Engineer: The target is a PemK/MazF family toxin from a type II toxin-antitoxin system, and the binder is a 74-residue minibinder.

Target sequence: MAEKSPKISPYVPNQQDIIYIDFNPSVGHEIRKRRPALVLSNQGYSRMTHLVVVAPITHAMNNSLRESGFLIRVNNDKIDGFVNPLQFFTYDFQSHHAEFVSVLDTPSFVRAKQTITDILN

Starting binder: SEARKMLRVMLDQMEKFQAAGIEQGAIGDLKRALIRLFSELRKNPAAREGIRRVKKAKSVSELIEILRDFFRAS

Backbone model:
């Protein structure tokens, strides 16, 4: 009677959350990769669409990208890496197994949001 | 209605991401979200046509056109 209900949790991604989520492969035969990401979409959007828009958080950075100032460092007790606000993905958060990790500090989120706004305007 | 408003949000998102050259994730996820939203509006013939077209769509460009047609028809 394992009542470890794997889905009863009503987590709906909130803007500024850091989550783990399964990314689709960029080339055809690779499996999905589970990686951290920053939630860009607001919770109302996610509740209605079952989608989340995320920017990936990665460890591997080339020097020119890091020196550009676009990447936002994340270093907390659970996640160490860089948000790439130049890359967005839209996924169904249930079928890609989104899992809450932490909330990004507000100054870093403001930087990410401004970069994204500049790109989309 | 809330579903209609969210369809407009999705159209704006898809258009902006496409114009910026940003990948928009798995098309299947987008299609399921659109079908869910159109289904809340299924008394509207344009929404039923939207569902029919989304099921056949294979690209984000097609999804954008389906949404544009829906808003033009209603």

Where does it sit?

Analyst: Its first two helices and their connecting loop cover the target's helical Tyr45, Met48 and Thr49 and the stretch from Phe88 to Asp92. All structures and outcomes here are computed, not measured.

Engineer: Each round makes swaps in the template, the best design so far. What is the expected affinity change for E23G/G28E?

Analyst: An increase, so this becomes the template. The binder's loop residue Glu23 only grazes the target's Phe88 and Phe89, and Gly23 still grazes Phe88. Position 28 has no lasting contact either way. The binder's Arg32 gains a salt bridge to the target's Asp92, which may help, but neither swap can be credited alone.

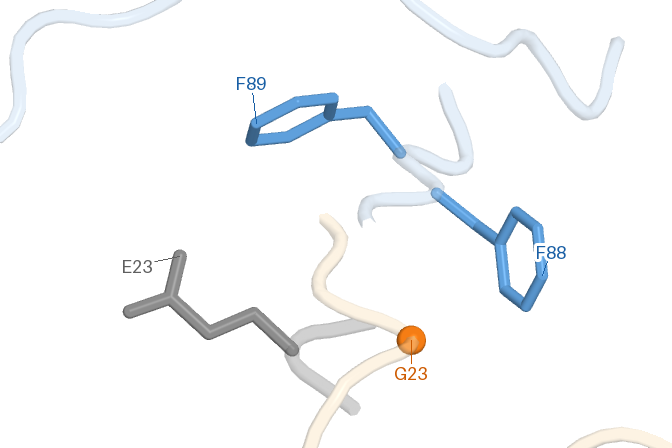
E23G beside the target's Phe88 and Phe89, with the old side chain gray, the new one orange and target residues blue. Only one of the repeated predictions is pictured each time, with dashes for its possible hydrogen bonds; only those that persist from model to model count as bonds in the text.

Engineer: Any binding benefit from Q24Y/G50A?

Analyst: None; it's a predicted liability. In the binder's loop, Tyr24 rests on the target's Thr90, which Gln24 only brushes, while position 50 in helix 3 stays off the interface. The likely cost lies in helix 1, where Val9 leaves the target's Tyr45 and Gln13 loses its hydrogen bond to Thr90.

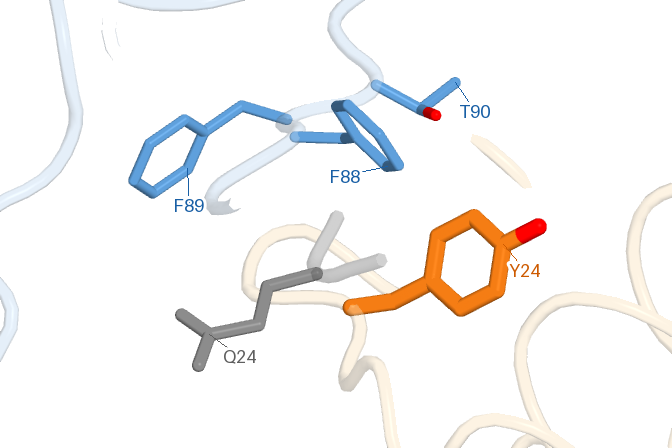
Q24Y with the target's Phe88, Phe89 and Thr90.

Engineer: Does Q24Y/A26P show enhanced affinity over the template?

Analyst: No, predicted affinity is comparable, and the template stays. The binder's Pro26 settles against the target's Tyr91, which Ala26 only skims, and its Gly25 forms a backbone hydrogen bond with Thr90. Tyr24 again meets Thr90, the same helix 1 contacts disappear, and the binder's Asp29 leaves Tyr91. Gains and losses seem to cancel.

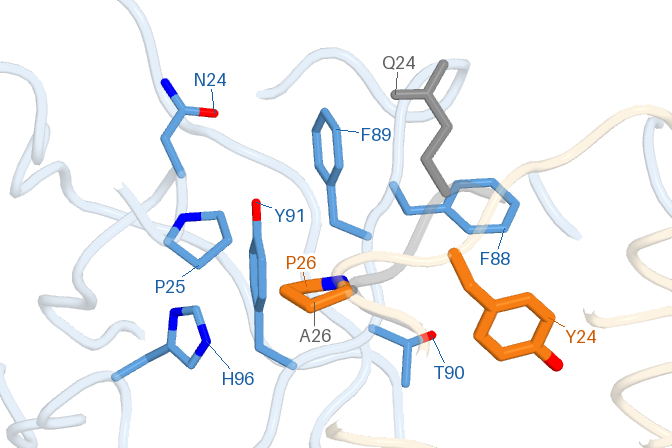
Q24Y/A26P with the target's Asn24, Phe88, Thr90 and Tyr91.

Engineer: Is M10W/F17W deleterious to binding?

Analyst: Yes, severely so in the prediction, which finds no reliable bound arrangement. In the template's helix 1, Met10 lies on the target's Thr49, and Phe17 nestles among Val53, Phe88 and Leu120. Tryptophan may be too bulky for either spot.

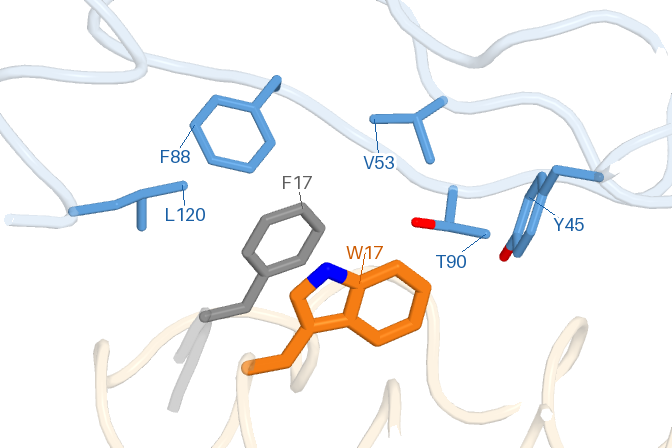
F17W with the target's Val53, Phe88 and Leu120.

Engineer: Is A3M/R32Y a gain or a loss?

Analyst: A large predicted loss. The binder's Met3 leans on the target's Met48 more than Ala3 does, but Tyr32 hardly reaches Asp92 and lacks arginine's charge for the salt bridge, a plausible cost. The binder's Gln13 and Ala33 also stop packing against Tyr45 and Thr49, respectively.

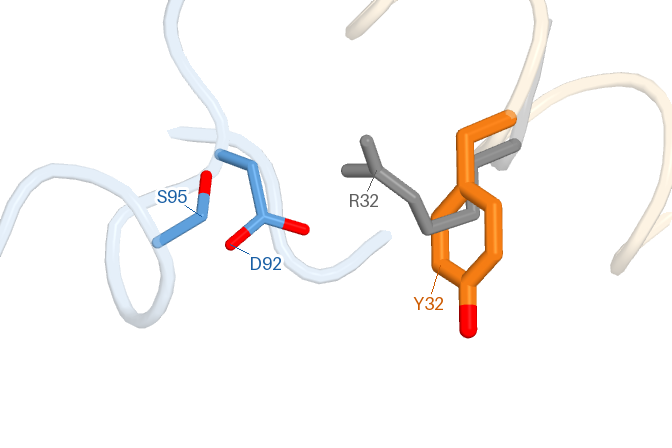
R32Y with the target's Asp92 and Ser95.

Engineer: Is Q13F/R36H worse at binding than the template?

Analyst: Yes, it is predicted to be far worse, with no trustworthy placement. The template's Gln13 hydrogen-bonds to the target's Tyr45 and Thr90, and its Arg36, in helix 2, to His50. Phenylalanine's ring cannot make those bonds, and histidine may be too short.

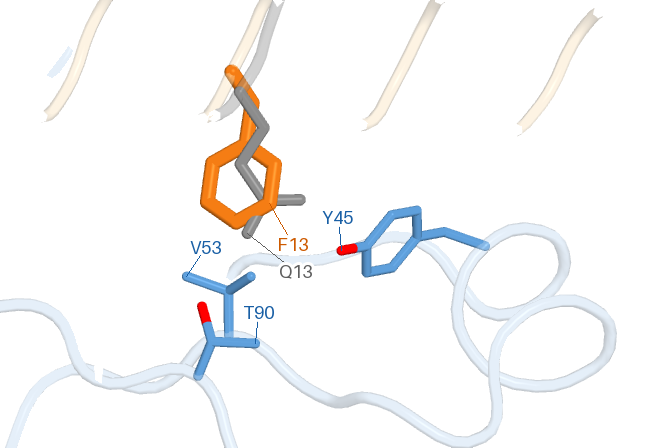
Q13F with the target's Tyr45, Val53 and Thr90.

Engineer: How is affinity expected to change with E2Y/R36D?

Analyst: It falls sharply, and the binding position is uncertain. The template's Glu2 rests on the target's Met48, where tyrosine adds bulk. Aspartate at 36 reverses the charge and probably cannot reach the target's His50. Either could be responsible.

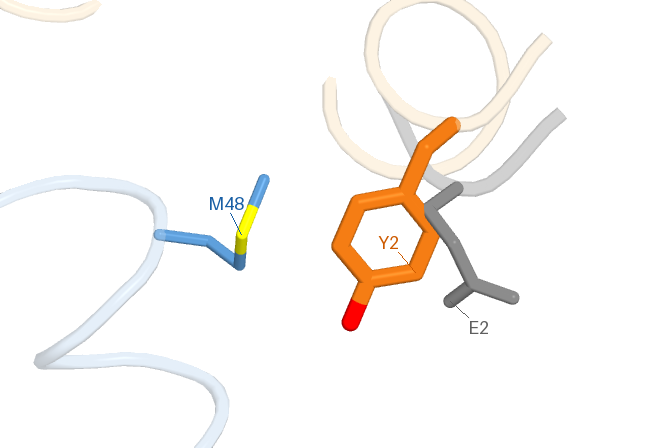
E2Y with the target's Met48.

Engineer: Does binding benefit from I22M/A33L?

Analyst: No, the pair is a major predicted liability, without a dependable complex. The binder's loop residue Ile22 sits against the target's Phe88, and Ala33 in helix 2 against Thr49 and Leu51. Leucine may crowd that close fit, though the more flexible Met22 could also matter.

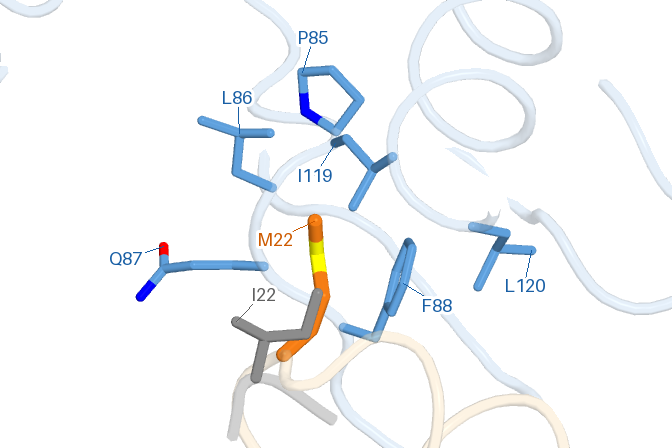
I22M with the target's Gln87, Phe88 and Leu120.

Engineer: Is affinity enhanced by Q13F/A26S?

Analyst: No, predicted affinity is greatly diminished. The binder's Phe13 keeps the packing on the target's Tyr45 but gives up the hydrogen bonds to Tyr45 and Thr90. Ser26 only skims the target's Asn24 and Thr90. The binder's Met10, Lys16 and Leu37 gain packing, while Met6 leaves Thr49. Extra packing apparently cannot replace the polar bonds.

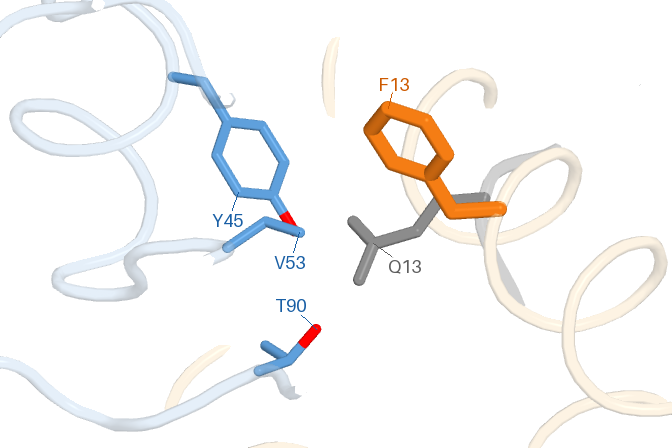
Q13F with the target's Tyr45, Val53 and Thr90.

Engineer: Does M10W/R36E harm binding?

Analyst: Yes, the predicted harm is large, and no convincing complex emerges. Tryptophan again may crowd the binder's Met10 spot on the target's Thr49, while glutamate cannot donate a hydrogen bond to His50 as Arg36 can.

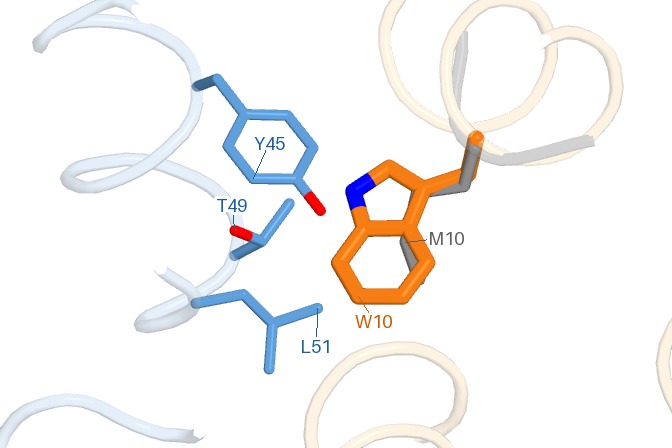
M10W laid onto the earlier design's pose, with the target's Tyr45, Thr49 and Leu51.

Engineer: Gain or loss for K16V/A33P?

Analyst: A heavy predicted loss, with the placement unresolved. The binder's Lys16 only brushes the target's Leu120. Proline is the likelier suspect, since it could distort helix 2 just where Ala33 meets the target's Thr49 and Leu51.

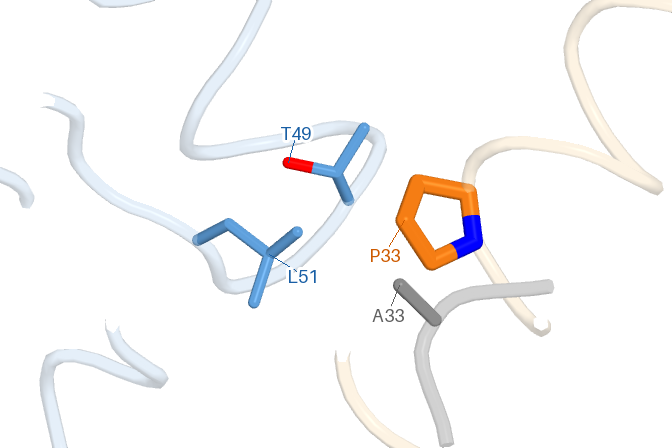
A33P with the target's Thr49 and Leu51.

Engineer: Does D29S/A33V bind worse than the template?

Analyst: Yes, much worse by prediction, with no credible docking. In helix 2, the template's Asp29 lies against the target's Tyr91 and Asp92 and hydrogen-bonds to His96 and the Asp92 backbone. Serine may fall short of those partners, and branched valine may crowd position 33.

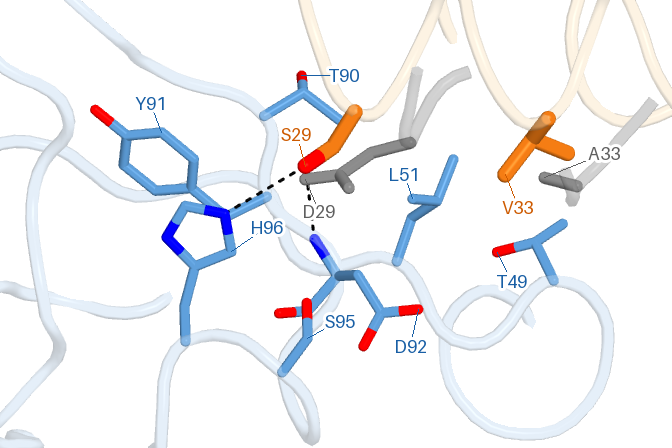
D29S/A33V with the target's Thr49, Leu51, Asp92 and His96.

Engineer: What affinity change is expected for R8K/A26P?

Analyst: A large increase, making this the new template. Neither Arg8 nor Lys8 in helix 1 holds a lasting contact. Pro26 rests on the target's Tyr91 as the binder's Asp29 leaves it, and the binder's Gly23 now forms backbone-to-backbone hydrogen bonds with Phe88 and Thr90. Proline may stiffen the loop into a shape suited to that pairing. Its earlier tie came alongside Q24Y, which may have masked a benefit, but A26P is never tested alone.

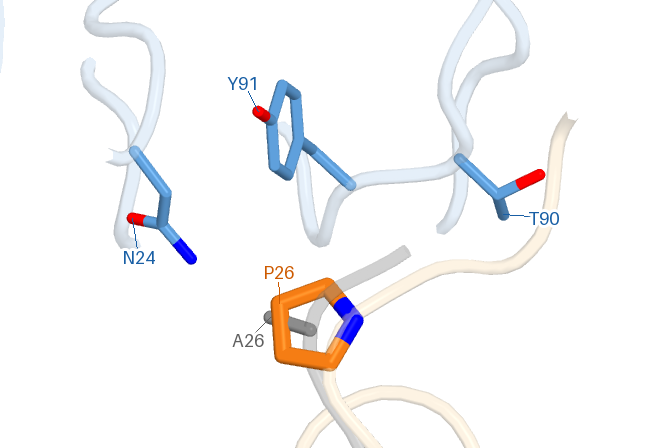
A26P with the target's Asn24, Thr90 and Tyr91.

Engineer: Any benefit from E2Q/A33S?

Analyst: No predicted benefit, no harm, so the template stands. The binder's Gln2 has a lighter touch on the target's Met48 than Glu2. Ser33 keeps the packing on Leu51 and hydrogen-bonds to the Thr49 backbone, suggesting that a small polar side chain fits.

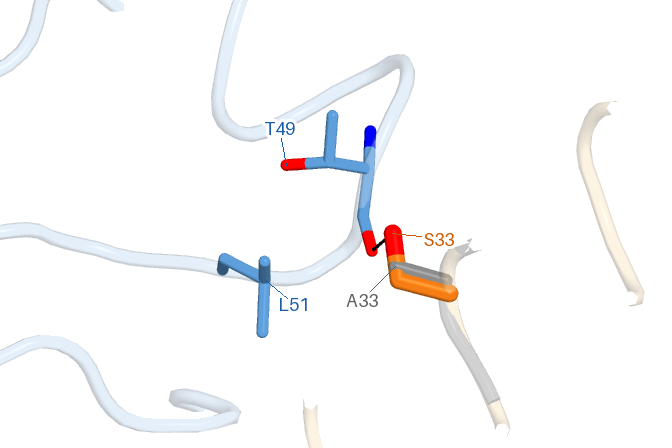
A33S with the target's Thr49 and Leu51.

Engineer: Does M6Y/A33Q enhance affinity?

Analyst: No, predicted affinity drops steeply, and the binder has no assured position. The template's Met6 fits against the target's Tyr45, Met48 and Thr49, where a rigid ring may adapt poorly. Glutamine may also overfill the space at 33.

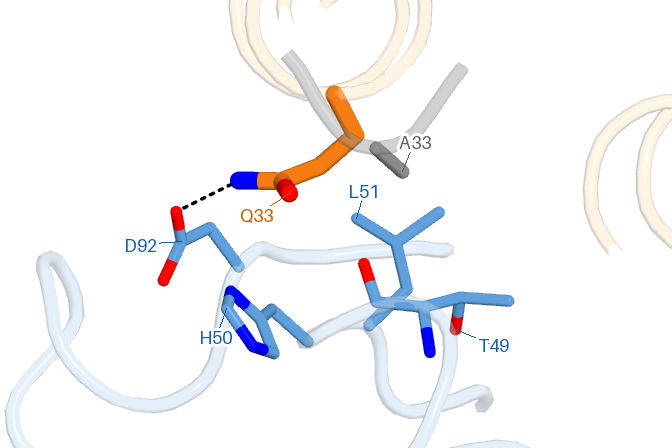
A33Q with the target's Thr49, His50, Leu51 and Asp92.

Engineer: Is A3Y/G23R deleterious?

Analyst: Yes, it is predicted to be. The binder's Tyr3 gains packing on the target's Met48, but Arg23 trades glycine's backbone bonds with Phe88 and Thr90 for a hydrogen bond to the backbone of the target's Ser26. The binder's Gln13 loses its bond to Thr90, and Ile22 leaves Gln87. The pairing may depend on glycine's small size and backbone freedom.

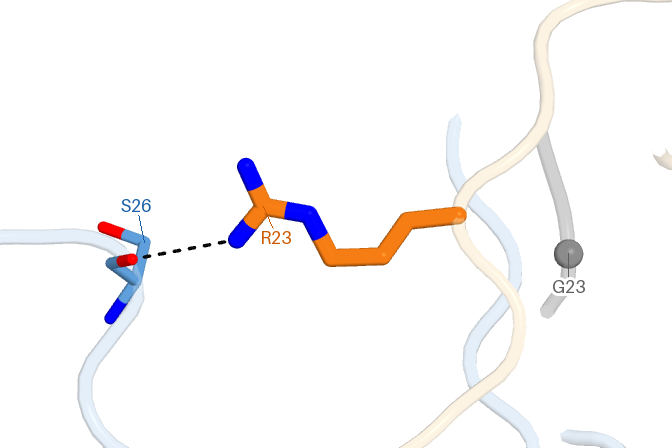
G23R near the target's Ser26, with the old binder laid onto the new pose.

Engineer: Is G23I/D29H a gain or a loss?

Analyst: A large predicted loss, with no well-defined complex. Branched isoleucine may obstruct the binder loop's backbone pairing, and histidine probably cannot match Asp29's hydrogen bonds to the target's Asp92 backbone and His96.

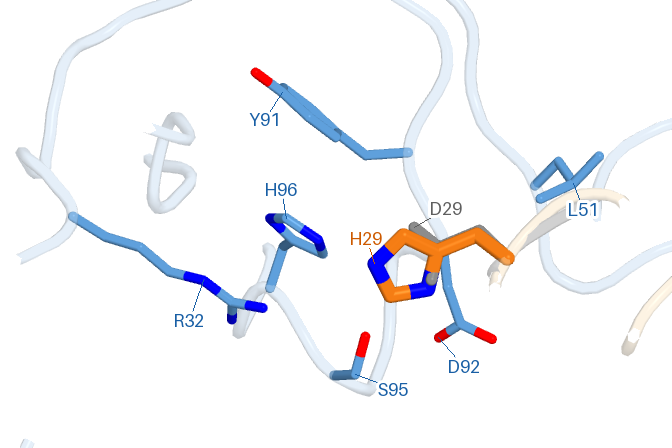
D29H laid onto the earlier design's pose, with the target's Tyr91, Asp92 and His96.

Engineer: Which design is best overall?

Analyst: The one carrying R8K/E23G/A26P/G28E. It has a confidently modelled interface and is predicted to bind far better than the start.

Final binder: SEARKMLKVMLDQMEKFQAAGIGQGPIEDLKRALIRLFSELRKNPAAREGIRRVKKAKSVSELIEILRDFFRAS

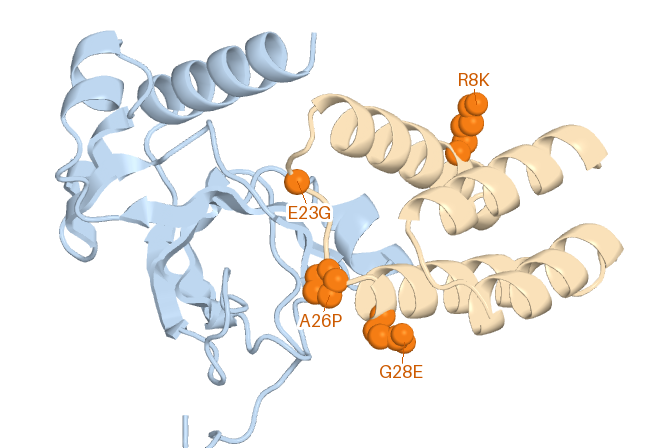
The final complex, with the target pale blue, the binder pale orange and side chains changed from the start as orange spheres.

Engineer: What does this target want from a binder?

Analyst: The swaps come in pairs, so single-position preferences are inferences. In helix 1, the predictions favor flexible Met6 and Met10 around the target's Thr49, Phe17 against Val53, Phe88 and Leu120, and polar Gln13 bonding to Tyr45 and Thr90.

In the loop, they favor Ile22 on the target's Phe88, Gly23 pairing its backbone with Phe88 and Thr90, and Pro26 on Tyr91. In helix 2, they favor Asp29 bonding to the target's His96 and Asp92 backbone, positive Arg32 at Asp92, long Arg36 at His50, and a small residue at 33, alanine or serine, against Thr49 and Leu51.

They disfavor bulkier aromatics at binder positions 6, 10 and 17, anything larger than serine at 33, large side chains at 23, acids at 36, and giving up the polar contacts of 13, 29 or 32 for extra packing.